Designing a minibinder for a Paenibacillus FeS cluster biogenesis protein

The target is an FeS cluster biogenesis domain-containing protein from Paenibacillus.

Target sequence: MRIEVRDAAERAIINRLGGSGFTLKLVYDSEGCGCAVSGVPQIWVIDPIEPSADNPAAALSPVLILYEKRQEVFFEEQMRLDYDTEKKAFQLKSDQQIYNAGITLLDKRSAAGERR

Starting binder: SRRNFLRRQVKKMIRTYLEYYQERKEAGEASDRDARIAAFLSALLGDEEAMQKMTEEELQMMLQFLKSLLMQ

This is the structural model for those sequences.
Amino acid sequence: MRIEVRDAAERAIINRLGGSGFTLKLVYDSEGCGCAVSGVPQIWVIDPIEPSADNPAAALSPVLILYEKRQEVFFEEQMRLDYDTEKKAFQLKSDQQIYNAGITLLDKRSAAGERR
Amino acid sequence: SRRNFLRRQVKKMIRTYLEYYQERKEAGEASDRDARIAAFLSALLGDEEAMQKMTEEELQMMLQFLKSLLMQ
């Protein structure tokens, strides 16, 4: 599974988070939907970690994006992360579908907002 | 085509569910309902004519059902 990070998305990530001190993680979150309909993917900002068998990399450059191996079934082999400057939201999509056009980065770091 | 894409996603999710069911069955954790769902999905996976006849709307409904099962 691979995610192309488009230039606008890269700039938005750097503007929000800086160039270091984080890892991104693609998460298929079903808790946002209380029905039989599946949830939507989200992007978490987490403390830096390296890729692993259970959390492989969907992108290595320009930023590290991990995903859970068990959630790979919910996604396609080739996707793009873009940024809508008018809505100030990220977009995850493929040639076949839009997964989520209203992604805000969810900061899950233990030191979020307290970094020196 | 979009129908071909959706059909591939349905098949992928069916295979993943059947693997999940087999693990639960071996652990003694599969219910009779789980077994009936697994039998239905296994039969559907092996029925290419039925898969080819599914409309885009039916494939999307099947995907939502499969996503719900996989997120349990």

Every verdict on binding here comes from a computed assessment of a predicted structure, and neither is measured.

What happens when the starting binder takes Thr16Asn and Ser68Leu? Thr16, in its first helix, rests against target Val73, while Ser68, in its fourth, has no lasting contact. The calculation strongly disfavors the pair and cannot place the binder reliably. Polar asparagine may suit valine poorly, though either change could be responsible. The start remains the current lead.

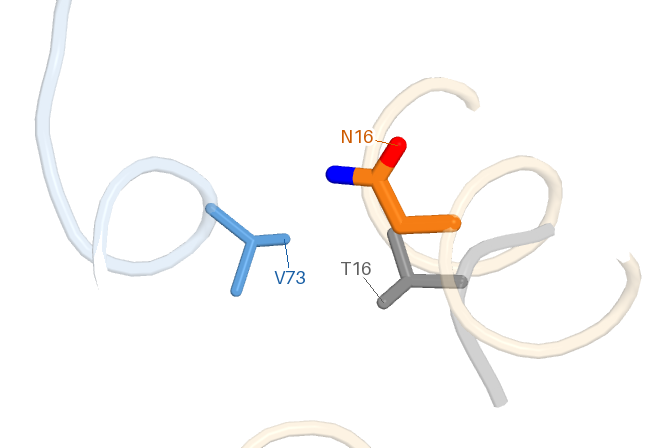
Thr16Asn beside target Val73, with the old side chain gray, the new one orange and the target blue. Only one of the repeated predictions is pictured each time, with dashes for its possible hydrogen bonds; a bond that most other predictions lack is treated as absent in the text.

How does Tyr20Arg fare, at a first-helix position with no regular target partner? It is favored and becomes the current lead. Arg20 lies against target Arg70 and hydrogen bonds to its backbone, and binder Leu70 gains contact with target Val73. These gains apparently outweigh bringing two positive charges together.

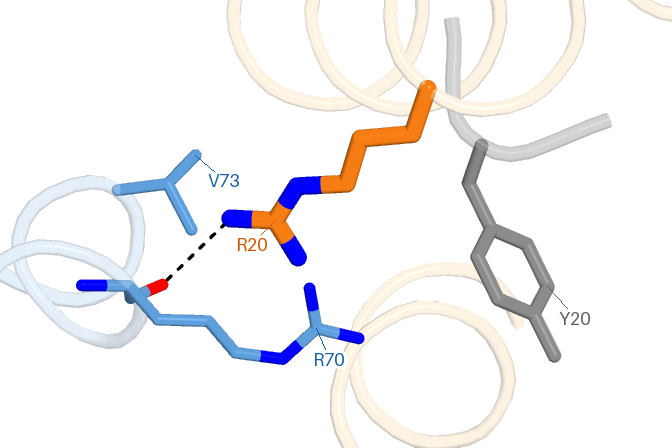
Tyr20Arg with target Arg70 and Val73.

What about Arg20Tyr with Gln64Met? Arg20 bonds to target Arg70, and Gln64, in the fourth helix, touches target Val37 and hydrogen bonds to target Ser38. The calculation is roughly indifferent, so the current lead stays. Tyr20 only grazes target Arg70 and Met64 finds no steady partner, losses that leave the even result unexplained.

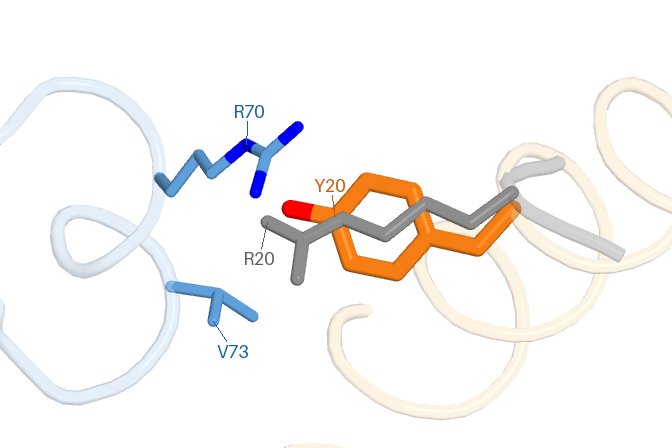
Arg20Tyr with target Arg70 and Val73.

And Phe5Tyr with Arg20Ile? Phe5, in the first helix, nestles against target Glu76, Gln96 and Gln97, while Arg20 meets target Arg70. This design is heavily disfavored, with no dependable binding arrangement. The added hydroxyl may fit badly among those loop residues, and isoleucine cannot supply arginine's hydrogen bond, but the effects are not separated.

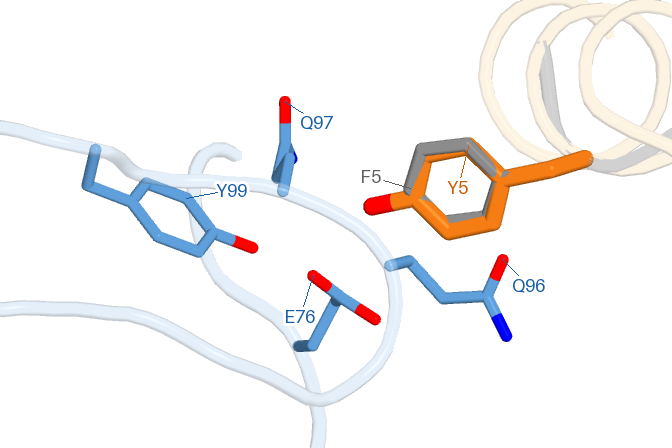
Phe5Tyr overlaid on the earlier pose, with target Glu76, Gln96, Gln97 and Tyr99.

What follows from Phe5Leu and Leu70Val? Phe5 sits against target Glu76, Gln96 and Gln97, and binder Leu70 covers target Val73 and Phe74. The calculation disfavors this by a wide margin and leaves the placement uncertain. Both replacements are hydrophobic but smaller, so one or both may fall short of the target surface.

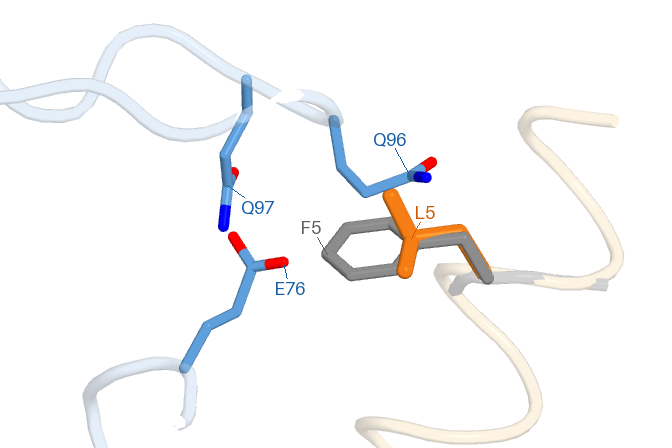
Phe5Leu overlaid on the earlier pose, with target Glu76, Gln96 and Gln97.

How do Thr16Ala and Gln64Ile compare with the current lead? Thr16 touches target Val73, and Gln64 meets target Val37 and Ser38. The pair is disfavored. Each new residue still touches its valine, but isoleucine cannot hydrogen bond to target Ser38. Binder Arg20 also loses its backbone bond, and binder Met71 leaves target Ser30. The missing hydrogen bonds may account for the decline.

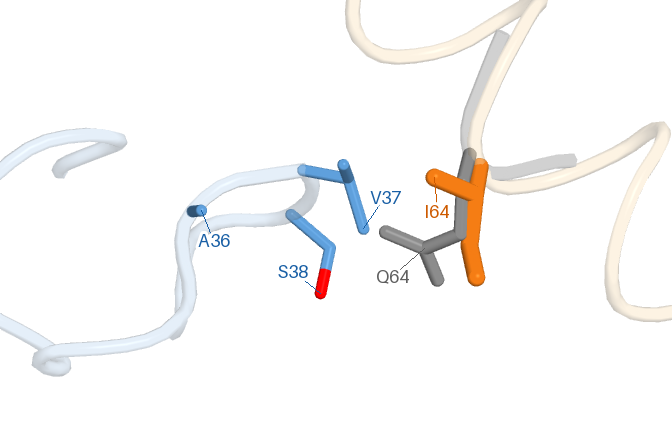
Gln64Ile with target Ala36, Val37 and Ser38.

What if the changes are Met13Leu and Gln64Thr? Met13, in the first helix, leans on target Phe74, while Gln64 reaches target Val37 and Ser38. The calculation disfavors this design and yields no trustworthy complex. Shorter, branched side chains might miss these partners, though neither change can be singled out.

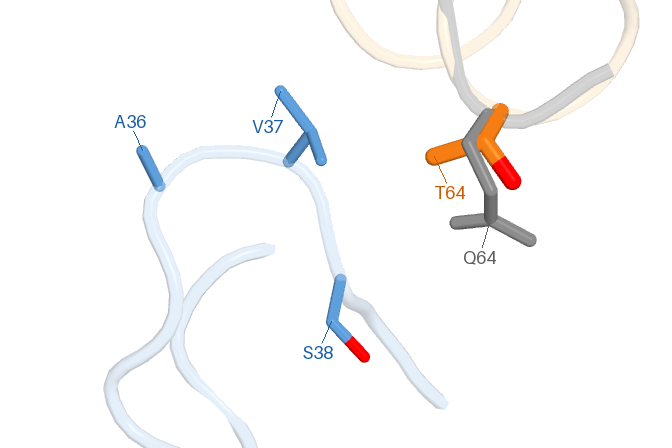
Gln64Thr with target Ala36, Val37 and Ser38.

Where does Phe5Thr with Gln64Ile land? Phe5 contacts target Glu76, Gln96 and Gln97, and Gln64 contacts target Val37 and Ser38. It is strongly disfavored, with no reliable placement. Gln64Ile also appears in an earlier, milder setback, so losing the broad aromatic ring is a plausible additional cost.

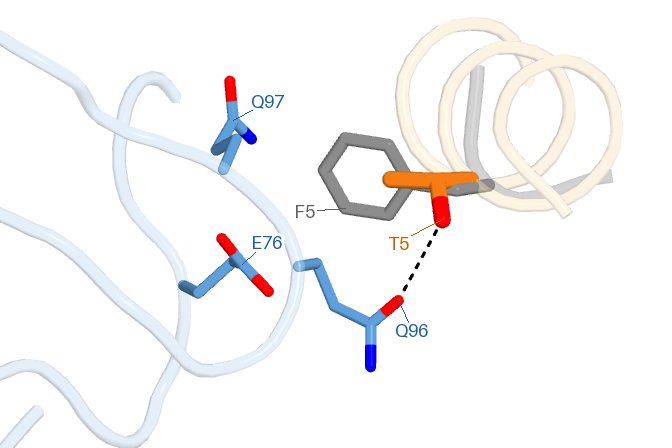
Phe5Thr with target Glu76, Gln96 and Gln97.

What do Ser68Met and Met71Leu do in the fourth helix? Ser68 has no consistent partner, whereas Met71 lies against target Tyr28, Ser30 and Phe74. The calculation favors the pair, and both enter the current lead. Leu71 retains only target Phe74, and Met68 makes no steady contact. Target Val73 gains binder Met13 and loses binder Leu70. These contacts offer no clear explanation, although methionine generally suits a helix better than serine.

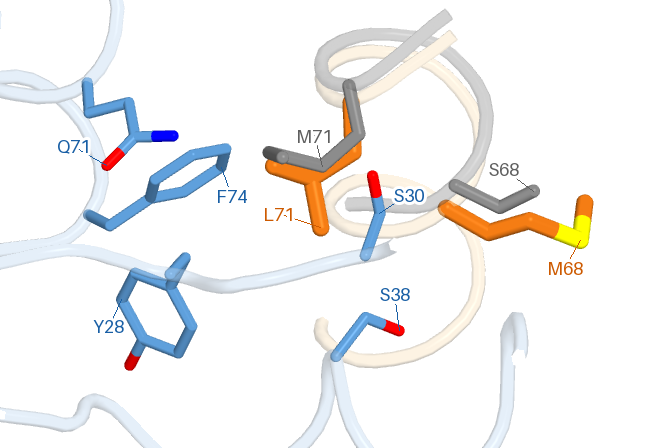
Met71Leu and Ser68Met with target Tyr28, Ser30, Ser38, Gln71 and Phe74.

How about Gln9Arg with Met13Ile, both in the first helix? Gln9 lacks a lasting contact, and Met13 now touches target Val73 and Phe74. The combination is sharply disfavored. Arg9 hydrogen bonds to the backbone of target Val73 and Phe75, while binder Lys12 loses those same bonds. Ile13 keeps only target Val73. Displacing the lysine, uncovering target Phe74, or both together may be costly.

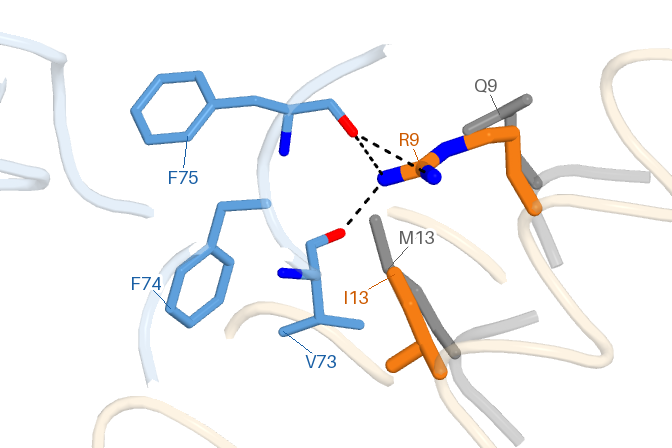
Gln9Arg and Met13Ile with target Val73, Phe74 and Phe75.

What if Met13Ile comes with Gln64Glu? Met13 touches target Val73 and Phe74, and Gln64 has no steady contact in the current lead. This pairing is favored, and both changes carry forward. Ile13 only brushes target Val73, but Glu64 hydrogen bonds to the backbone and side chain of target Ser38. Binder Lys67 and Met68 also reach that serine, and binder Leu70 regains target Val73. A carboxylate can accept bonds from both an amide and a hydroxyl, which may anchor this loop.

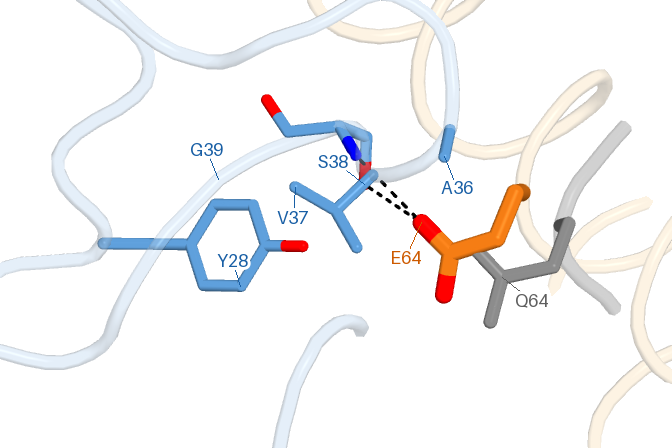
Gln64Glu with target Tyr28, Ala36, Val37, Ser38 and Gly39.

How does Gln9Arg do alongside Arg33Glu? Gln9 just skims target Phe75, and Arg33, in the second helix, has no regular partner. The calculation shows no clear preference, so neither is kept. Arg9 bonds to target Tyr99 and the backbone of target Val73 and Phe74, while binder Lys12 again loses its backbone bonds. One set of interactions seems to replace another.

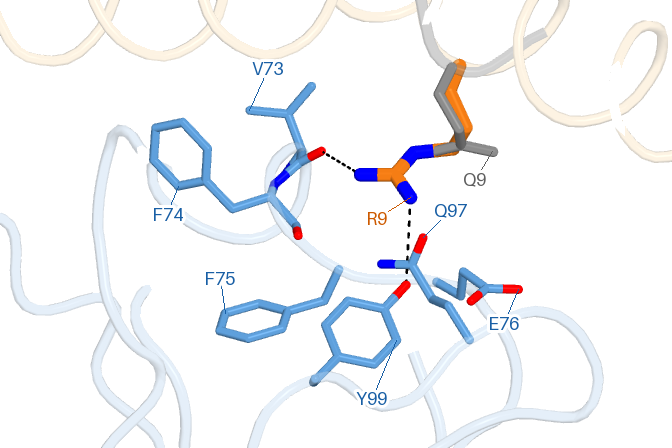
Gln9Arg with target Val73, Phe74, Phe75, Glu76, Gln97 and Tyr99.

What comes of Thr16Val alone, where threonine touches target Val73? It is neither favored nor disfavored, and Thr16 stays. Valine preserves the contact, though binder Lys67 slips off target Ser38. The two side chains have similar shapes, suggesting that threonine's hydroxyl is dispensable here.

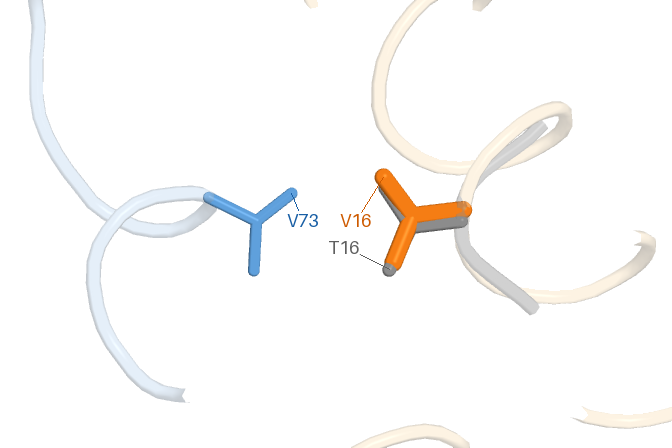
Thr16Val with target Val73.

What is the effect of Arg3Lys and Ala50Ile? Neither Arg3, in the first helix, nor Ala50, in the third, consistently touches the target. The calculation favors this design, making it the current lead. The new residues make no steady target contact either, so the interface does not explain the gain.

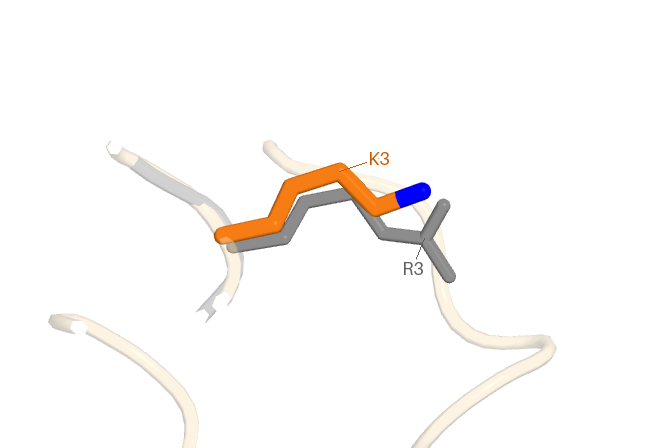
Arg3Lys, with no target residue near enough to draw.

How does Phe5His fare, exchanging the ring that rests on target Glu76, Gln96 and Gln97? It is strongly disfavored. Histidine still touches the first two and hydrogen bonds to the third. However, binder Ile13 and Leu70 lose target Val73, and binder Glu64 loses its bond to the backbone of target Ser38. The smaller, more polar ring probably seats the binder differently, at a cost the new bond cannot repay.

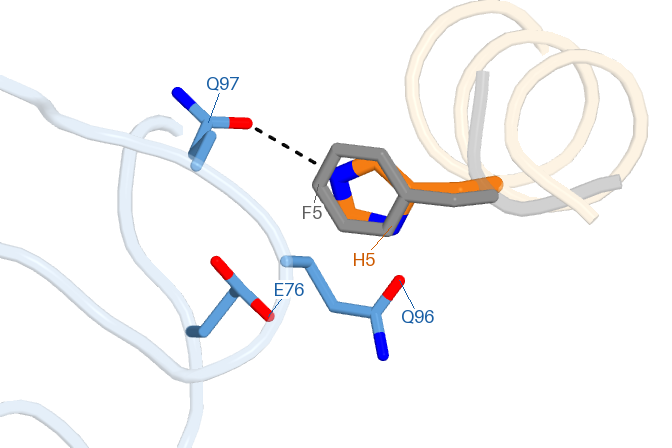
Phe5His with target Glu76, Gln96 and Gln97.

What happens with Met68Arg and Leu71Glu? Met68 touches target Ser38, and Leu71 now lies against target Tyr28, Ser30, Ser38 and Phe74. The calculation heavily disfavors the pair and finds no convincing complex. Burying a carboxylate beside aromatic rings is a likely penalty, though the arginine may contribute.

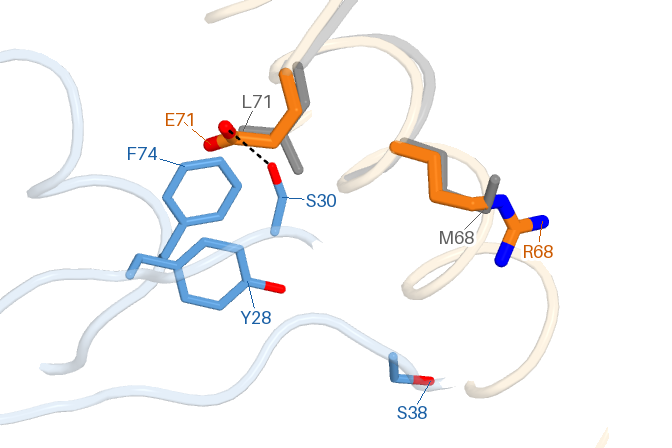
Leu71Glu and Met68Arg with target Tyr28, Ser30, Ser38 and Phe74.

Which design comes out best overall? It carries Arg3Lys, Met13Ile, Tyr20Arg, Ala50Ile, Gln64Glu, Ser68Met and Met71Leu. The calculation strongly favors it over the start and models its interface with confidence.

Final binder: SRKNFLRRQVKKIIRTYLERYQERKEAGEASDRDARIAAFLSALLGDEEIMQKMTEEELQMMLEFLKMLLLQ

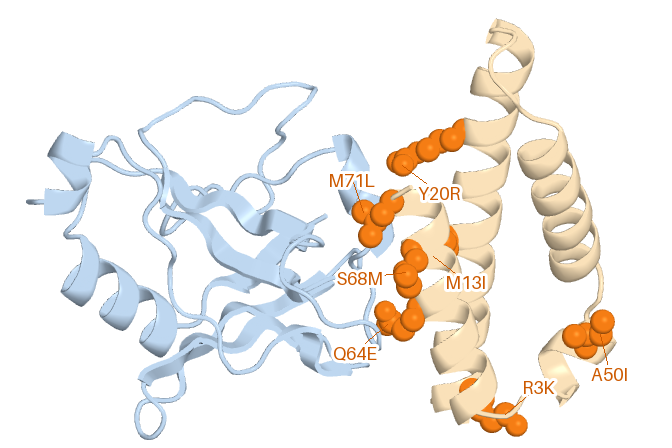
The final complex, with the target pale blue, the binder pale orange and side chains that differ from the start as orange spheres.

What does this target want from a binder? The predictions favor two helices presenting largely nonpolar surfaces to target Val73 and Phe74. Binder Ile13, Leu70 and Leu71 serve here, along with the side chain of Lys67 and either threonine or valine at 16. They also favor phenylalanine at binder position 5, against target Glu76, Gln96 and Gln97, since every design replacing it fares far worse.

Around that patch, the favored design uses long, charged side chains to hydrogen bond to the target's backbone. Binder Arg2 reaches target Gln96, binder Lys12 reaches target Val73 and Phe75, binder Arg20 reaches target Arg70, and binder Glu64 reaches target Ser38. Of these, only Arg20 has its benefit isolated by a single change.

The predictions argue against a smaller or more polar residue at binder position 5. With less certainty, because the changes come in pairs, they also discourage asparagine at 16, valine at 70 and charges at 68 and 71. Arginine at 9 appears to compete with binder Lys12, and neither design containing it improves predicted binding.